# Mutating a minibinder against a NIPSNAP domain protein

The target is a NIPSNAP domain-containing protein from Burkholderiales.

Target sequence: MIIDQRTYTIPTGLLRDFLSLYATEGRAVQIEHLGPCHGYYTTEVGELNQVVHLWAYEDMADREARRNALEADPRWLAYRRKAAAAGHVIRQSNALLKQVDFDVFTSE

Starting binder sequence: SESVAEFAERVLRAVRRAANLEEAAAIFRWEVRRYLRRRRAAGEDGEDDEELIRALANILREMLEYFRSRQ

Here is the predicted structure of the unmutated complex.
């Protein structure tokens, strides 16, 4: 299992607008293609006006297939156009994380 | 391999954690597609179809009742 940890930076003052538009127009479409969200957070301390969200995939091929299906969905494209027109996301980055299986470290 | 009963229990728990009905429906559709895909890949397509149909109908009913009551 791999985790795609995604970080978005949002202009000061637009975080609630971003979350409102995402919650009403983007999130259900994203879940329909990517599956249940592994976690969705805002930063409380440090660099403010960020969201951090996590999505779980079986492997890189699974990630590619699900993300391609999402990016082809007209509902997602419509949401992305609205978010882009509103300037909601100034910067984004990700980290691909590998799940640790502790049984490997405690078994023979 | 996940049984129809195990699948239904897992999906029902997942949809009840959703923030609203729209999100719950998205989780439901995704889980059903994934389950059917795995069954086809395992050569189990068409097995226990009546049990599966009843389980899906129960999840939908429970999901609708859960979110209606929580307005």
């Amino acid at each position: 299992m791999i985790i795609d940890q995604r970080t978005y930076t949002i202009p000061t003052g637009l975080l609630r607008d971003f979350l409102s538009l995402y919650a009403t127009e983007g999130r259900a479409v994203q879940i329909e293609h990517l599956g249940p969200c592994h976690g969705y957070y805002t930063t409380e301390v440090g660099e403010l006006n960020q969201v951090v969200h996590l999505w779980a995939y079986e492997d890189m091929a699974d990630r590619e297939a699900r993300r391609n299906a999402l990016e082809a969905d007209p509902r997602w494209l419509a949401y992305r156009r609205k978010a882009a027109a509103a300037g909601h996301v100034i910067r984004q980055s990700n980290a691909l994380l590998k799940q640790v299986d502790f049984d490997v470290f405690t078994s023979e | 391999s996940e049984s129809v009963a195990e699948f239904a229990e897992r999906v029902l728990r997942a949809v009840r954690r959703a923030a609203n009905l729209e999100e719950a429906a998205a989780i439901f559709r995704w889980e059903v597609r994934r389950y059917l895909r795995r069954r086809r890949a395992a050569g189990e397509d068409g097995e226990d179809d009546e049990e599966l149909i009843r389980a899906l109908a129960n999840i939908l009913r429970e999901m609708l009742e859960y979110f209606r009551s929580r307005q």

Every structure and every effect on binding here comes from computation, not experiment.

## Binder helix 2 against target residues 27 to 36

Mutant 1 combines A26L and R34D, both on binder helix 2, and is predicted to bind much more weakly than the starting design. Binder A26 originally sits against target A28, I31 and E32, while binder R34 forms a salt bridge with target E58. The mutant has no reliable pose, so any explanation is an inference: leucine may be too bulky for the alanine's place, and aspartate may repel target E58.

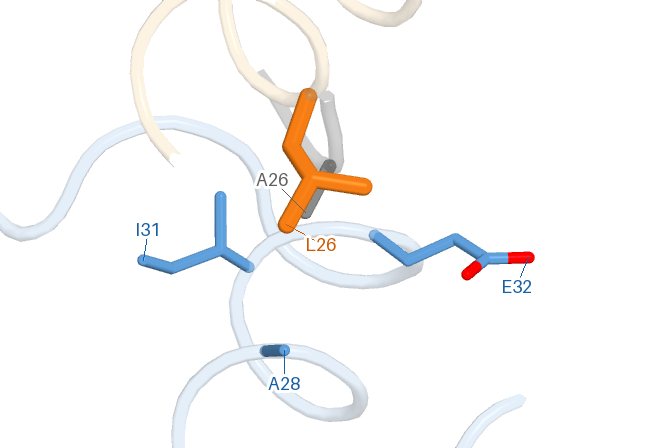
A26L beside target A28, I31 and E32, with the old side chain gray, the new one orange and target residues blue. In every panel, a dashed line is a polar contact in that particular model; a bond that most other predictions lack is treated as absent in the text.

With E23W and R33K, mutant 2 is also predicted to bind far more weakly. In the starting design, binder E23 pairs with target R27 and rests on target I31, and binder R33 hydrogen-bonds to the backbone of target E32. The new contacts are uncertain, but tryptophan cannot form the salt bridge, and lysine may not reproduce arginine's hydrogen-bond geometry.

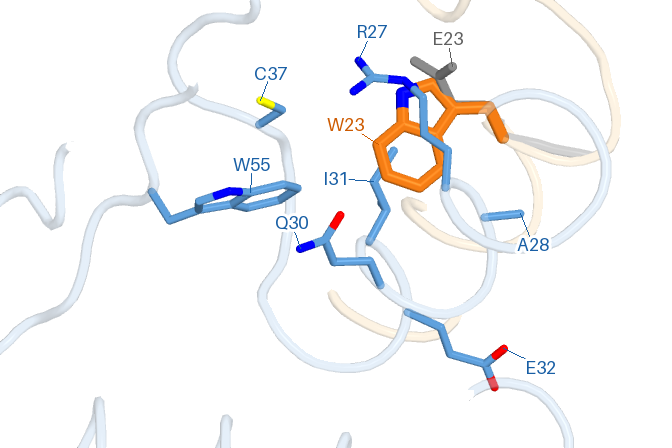
E23W laid onto the earlier pose, near target R27, A28, I31 and E32.

Mutant 3 carries W30D and R33H, and the prediction is much weaker binding. Binder W30 normally covers target residues 32 to 36 and R66, and hydrogen-bonds to the backbone of target H33. No convincing complex emerges. A small, charged aspartate probably cannot replace that broad ring, and histidine may fall short of the backbone that binder R33 reaches.

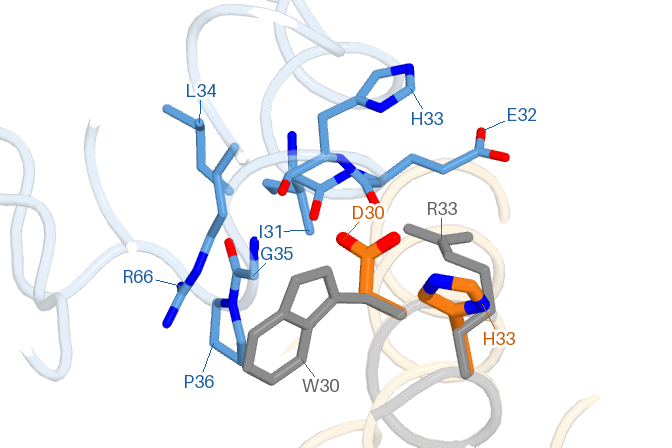
W30D and R33H laid onto the earlier pose, with target residues 31 to 36 and R66.

E22T, R29A, W30Y and R34Y make up mutant 4, which is predicted to bind more weakly. Binder T22 only grazes target A28, and binder A29 still touches target E32 but loses the salt bridge. Binder Y30 keeps most of the tryptophan's packing and moves its hydrogen bond from target H33 to R66. Binder Y34 offers target E58 a hydrogen bond in place of a salt bridge. Losing the charge pairs is a plausible cost, though no mutation is tested alone.

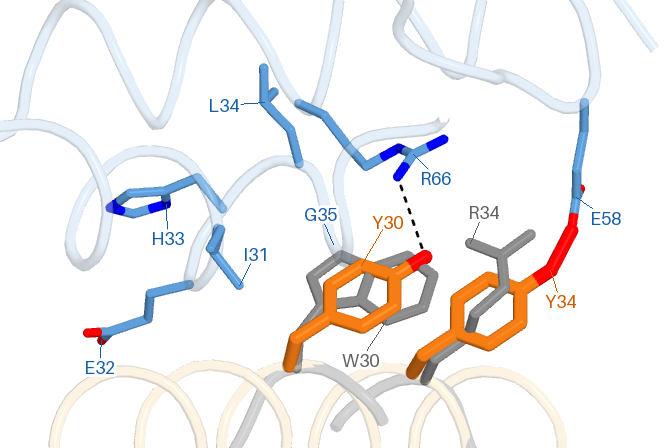
W30Y and R34Y with target residues 31 to 35, E58 and R66.

Mutant 5, E22F with R29P, is predicted to bind much more weakly, so the starting design remains the running best. There, binder E22 lies against target A28 and binder R29 pairs with target E32. The mutant cannot be placed with confidence. Proline removes the positive charge and, lacking a backbone NH, probably also disrupts helix 2.

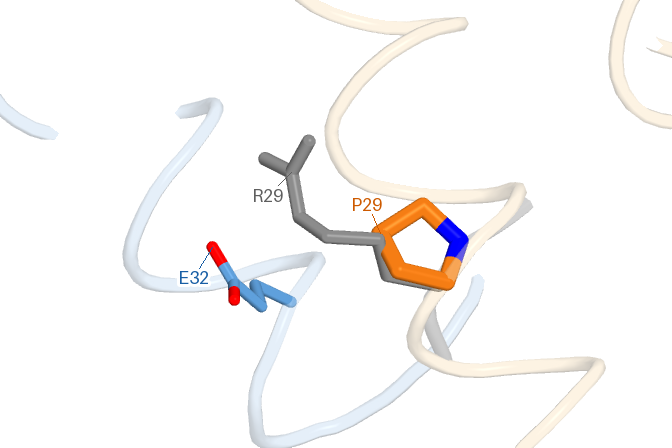
R29P laid onto the earlier pose, opposite target E32.

Mutant 6 combines I27L and R38K and is predicted to bind more tightly. Binder L27 sits on target I31 and P36, as the isoleucine did, and may fit this nonpolar patch better. Binder K38 forms a salt bridge with target E58, where the arginine had no lasting contact, and binder E23 now also touches target A28. Either mutation could account for the gain, and both pass into the running best.

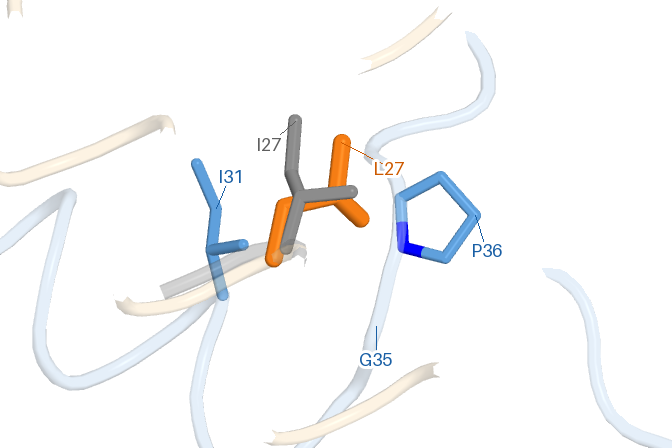
I27L beside target I31, G35 and P36.

## Binder position 30 and the loop before helix 2

R16L, A18E, E23D and W30Y give mutant 7, which is predicted to bind more tightly than mutant 6 and becomes the running best. Position 16, on binder helix 1, makes no steady contact before or after. In the binder loop, E18 now brushes target R27 and I31, while on helix 2, D23 keeps the salt bridge to target R27 but leaves target A28. Binder Y30 covers the same residues as tryptophan, hydrogen-bonding to target R66 instead of the H33 backbone. Binder L27 gains packing against target G35, and binder R29 against target E32. Another acid near target R27 may help, but its share cannot be separated from the rest.

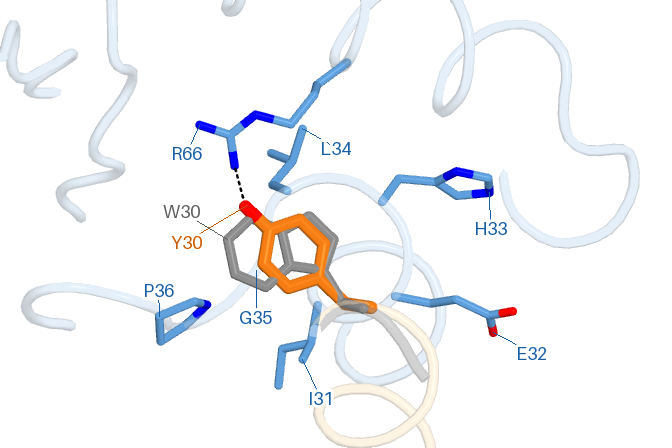
W30Y against target residues 31 to 36 and R66.

Mutant 8 applies E18A and Y30W, and is predicted to bind more weakly than the running best. Binder A18 loses the light contact with target R27 and I31, binder W30 returns to the target H33 backbone, and binder R29 loses its packing against target E32. At least one of binder E18 and Y30 therefore seems useful in this sequence.

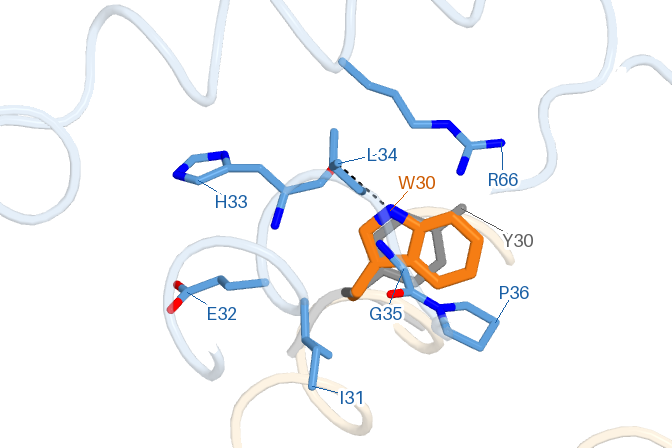
Y30W against target residues 31 to 36 and R66.

For mutant 9, A26G with Y30N, predicted binding is far weaker. Glycine removes the methyl group that sits among target A28, I31 and E32, and tends to loosen a helix. Asparagine removes the ring spread over target residues 32 to 36. Lost packing is a likely cause, though there is no dependable pose to confirm it.

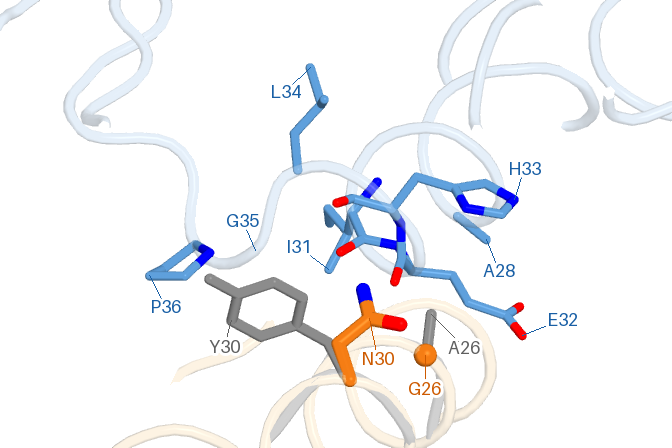
Y30N and A26G laid onto the earlier pose, with target A28 and residues 31 to 36.

Mutant 10 carries E18L and R29N and is predicted to bind much more weakly. Binder L18 still skims target R27, but without a complementary charge. Binder N29 touches target E32 without the arginine's salt bridge. Binder R33 picks up a salt bridge to that glutamate, which apparently does not make up for the missing charges.

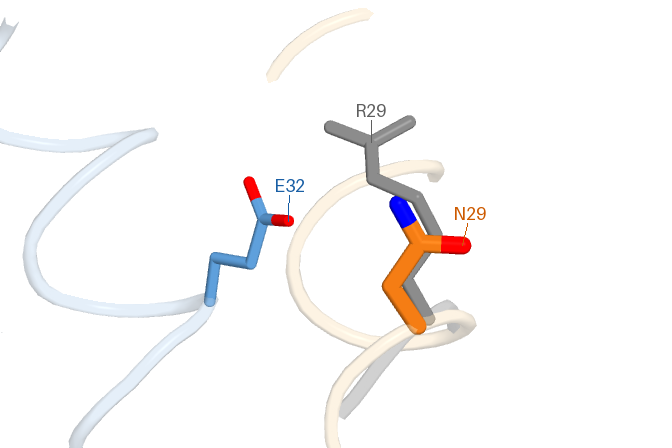
R29N beside target E32.

E18Q and E22D leave mutant 11 predicted to bind far more weakly too. Binder Q18 keeps a faint contact with target I31 but none with R27, and the shorter binder D22 hardly reaches target A28. Binder R33 trades its backbone hydrogen bond at target E32 for packing and a salt bridge. Both mutations are conservative, which suggests that charge at binder position 18, reach at 22, or both matter.

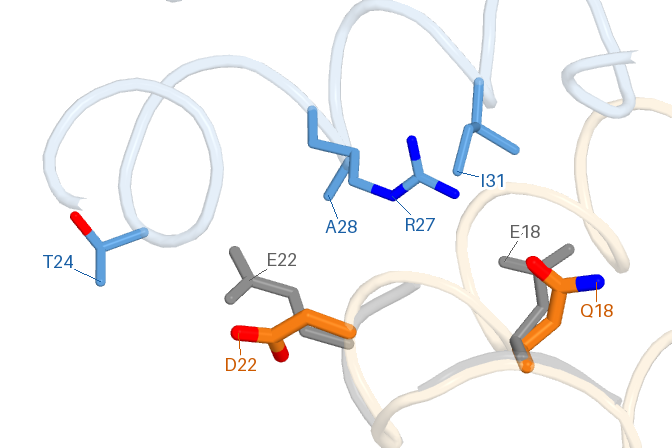
E22D and E18Q with target T24, R27, A28 and I31.

Mutant 12 pairs A19P with Y30W and is predicted to bind more tightly, replacing mutant 7 as the running best. In the binder loop, P19 lightly touches target R27, where alanine had no steady contact, and binder E18 now forms a salt bridge with that arginine. Binder W30 again hydrogen-bonds to the target H33 backbone instead of R66. Some packing is lost, between binder D23, L27 and R29 and target R27, G35 and E32 respectively. Proline may stiffen the loop so that binder E18 meets its partner. Since Y30W also appears in mutant 8, tryptophan cannot simply be judged better than tyrosine.

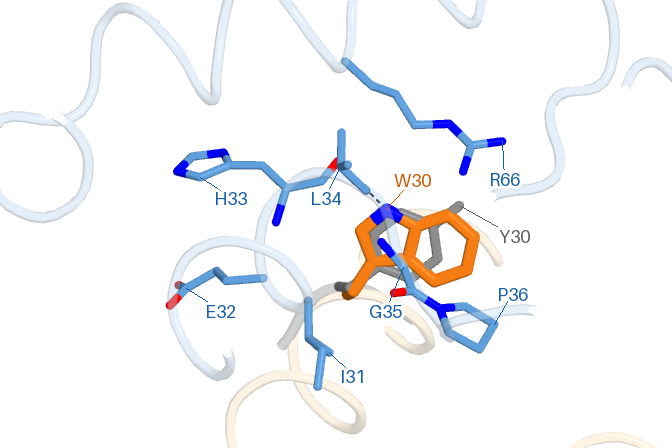
Y30W with target residues 31 to 36 and R66.

## The binder face around target R27, A28 and I31

With E18R and P19Q, mutant 13 is predicted to bind much more weakly than the running best. The acid that paired with target R27 becomes a like charge, and the neighboring proline gives way to a more flexible residue. Repulsion and a looser loop are reasonable guesses, but the mutant's placement is unresolved.

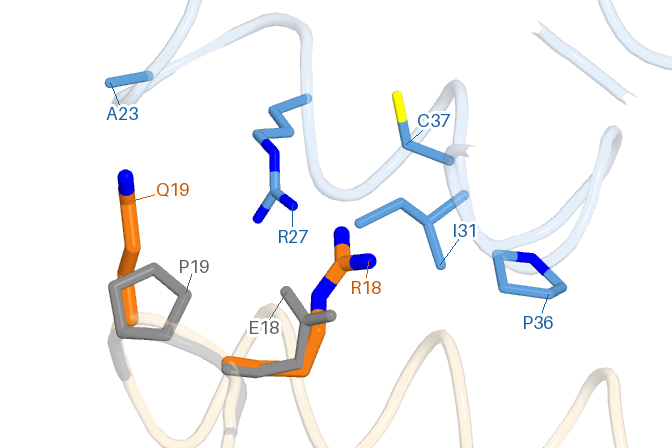
E18R and P19Q laid onto the earlier pose, near target A23, R27 and I31.

Mutant 14 introduces P19D, E22H, A26F and E31I, and the prediction is far weaker binding. In the running best, binder P19 and E31 only graze target R27 and P36 respectively, while binder E22 and A26 both rest on target A28. No trustworthy pose shows what replaces these contacts. Phenylalanine probably crowds the space beside target A28, I31 and E32, though the other mutations may contribute.

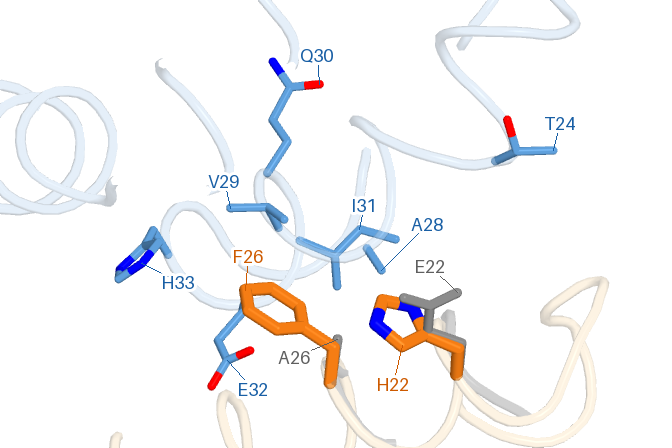
A26F and E22H laid onto the earlier pose, near target T24, A28, I31 and E32.

A26Q and R33Y, in mutant 15, are likewise predicted to make the design bind much more weakly. Glutamine puts a longer, polar side chain in the alanine's place among target A28, I31 and E32, and tyrosine replaces the arginine that bonds to the target E32 backbone. The complex is again uncertain. Crowding at binder position 26 would fit mutants 1 and 14 as well.

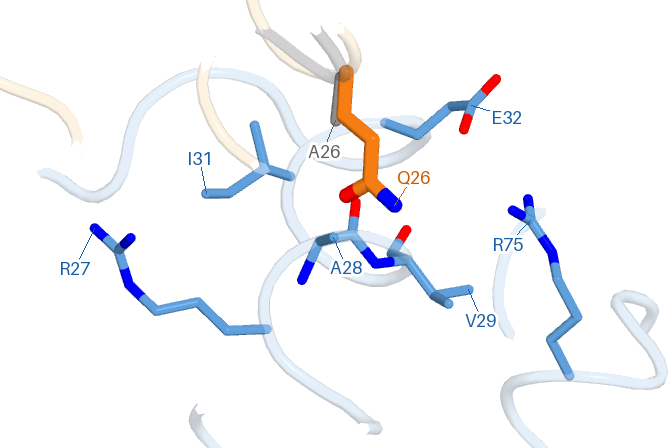
A26Q laid onto the earlier pose, near target A28, I31, E32 and R75.

Mutant 16 combines E18W and L27F and is predicted to bind far more weakly. The binder shifts: its W18 lies on target P36, C37 and H38 instead of pairing with target R27, and its F27 keeps target P36 but loses I31. Binder R10 and R17 find target E58 and M1 respectively, while binder E22 and A26 leave target A28 and binder D23 loses its salt bridge. The larger rings seem to favor another placement, whose new contacts do not repay those lost.

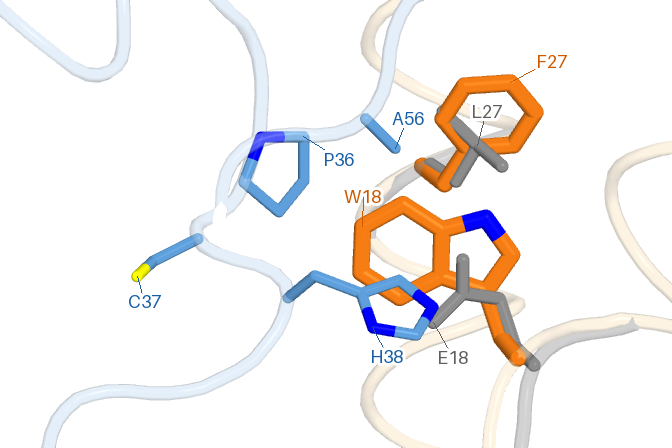
E18W and L27F with target P36, C37, H38 and A56, the old binder laid onto the new pose.

## The whole interface

The overall best is mutant 12, which is predicted to bind much more tightly than the starting design and has a confidently modelled interface. It carries R16L, A18E, A19P, E23D, I27L and R38K.

Final binder sequence: SESVAEFAERVLRAVLREPNLEDAAALFRWEVRRYLRKRRAAGEDGEDDEELIRALANILREMLEYFRSRQ

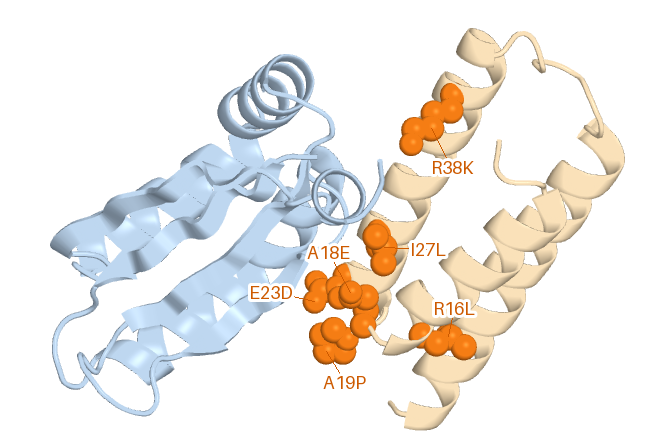
The final complex, with the target pale blue, the binder pale orange and side chains that differ from the start as orange spheres.

The predictions favor a binder helix with a closely fitting nonpolar center: alanine at 26 against target A28, I31 and E32, leucine at 27 on target I31 and P36, and tryptophan or tyrosine at 30 across target residues 32 to 36. Around that center they favor complementary charges. Binder E18 and D23 pair with target R27, perhaps helped by proline at binder position 19. Binder R29 pairs with target E32, binder R34 with target E58 and D62, and binder K38 with target E58. Binder E22 supplies the reach to target A28, and binder R33 a hydrogen bond to the target E32 backbone.

Because every mutant changes several residues, the preferences at single positions remain inferences. The predictions disfavor designs with glycine or a larger residue than alanine at binder position 26, a small polar residue at 30, proline within helix 2, or the loss of the charges facing target R27, E32 and E58.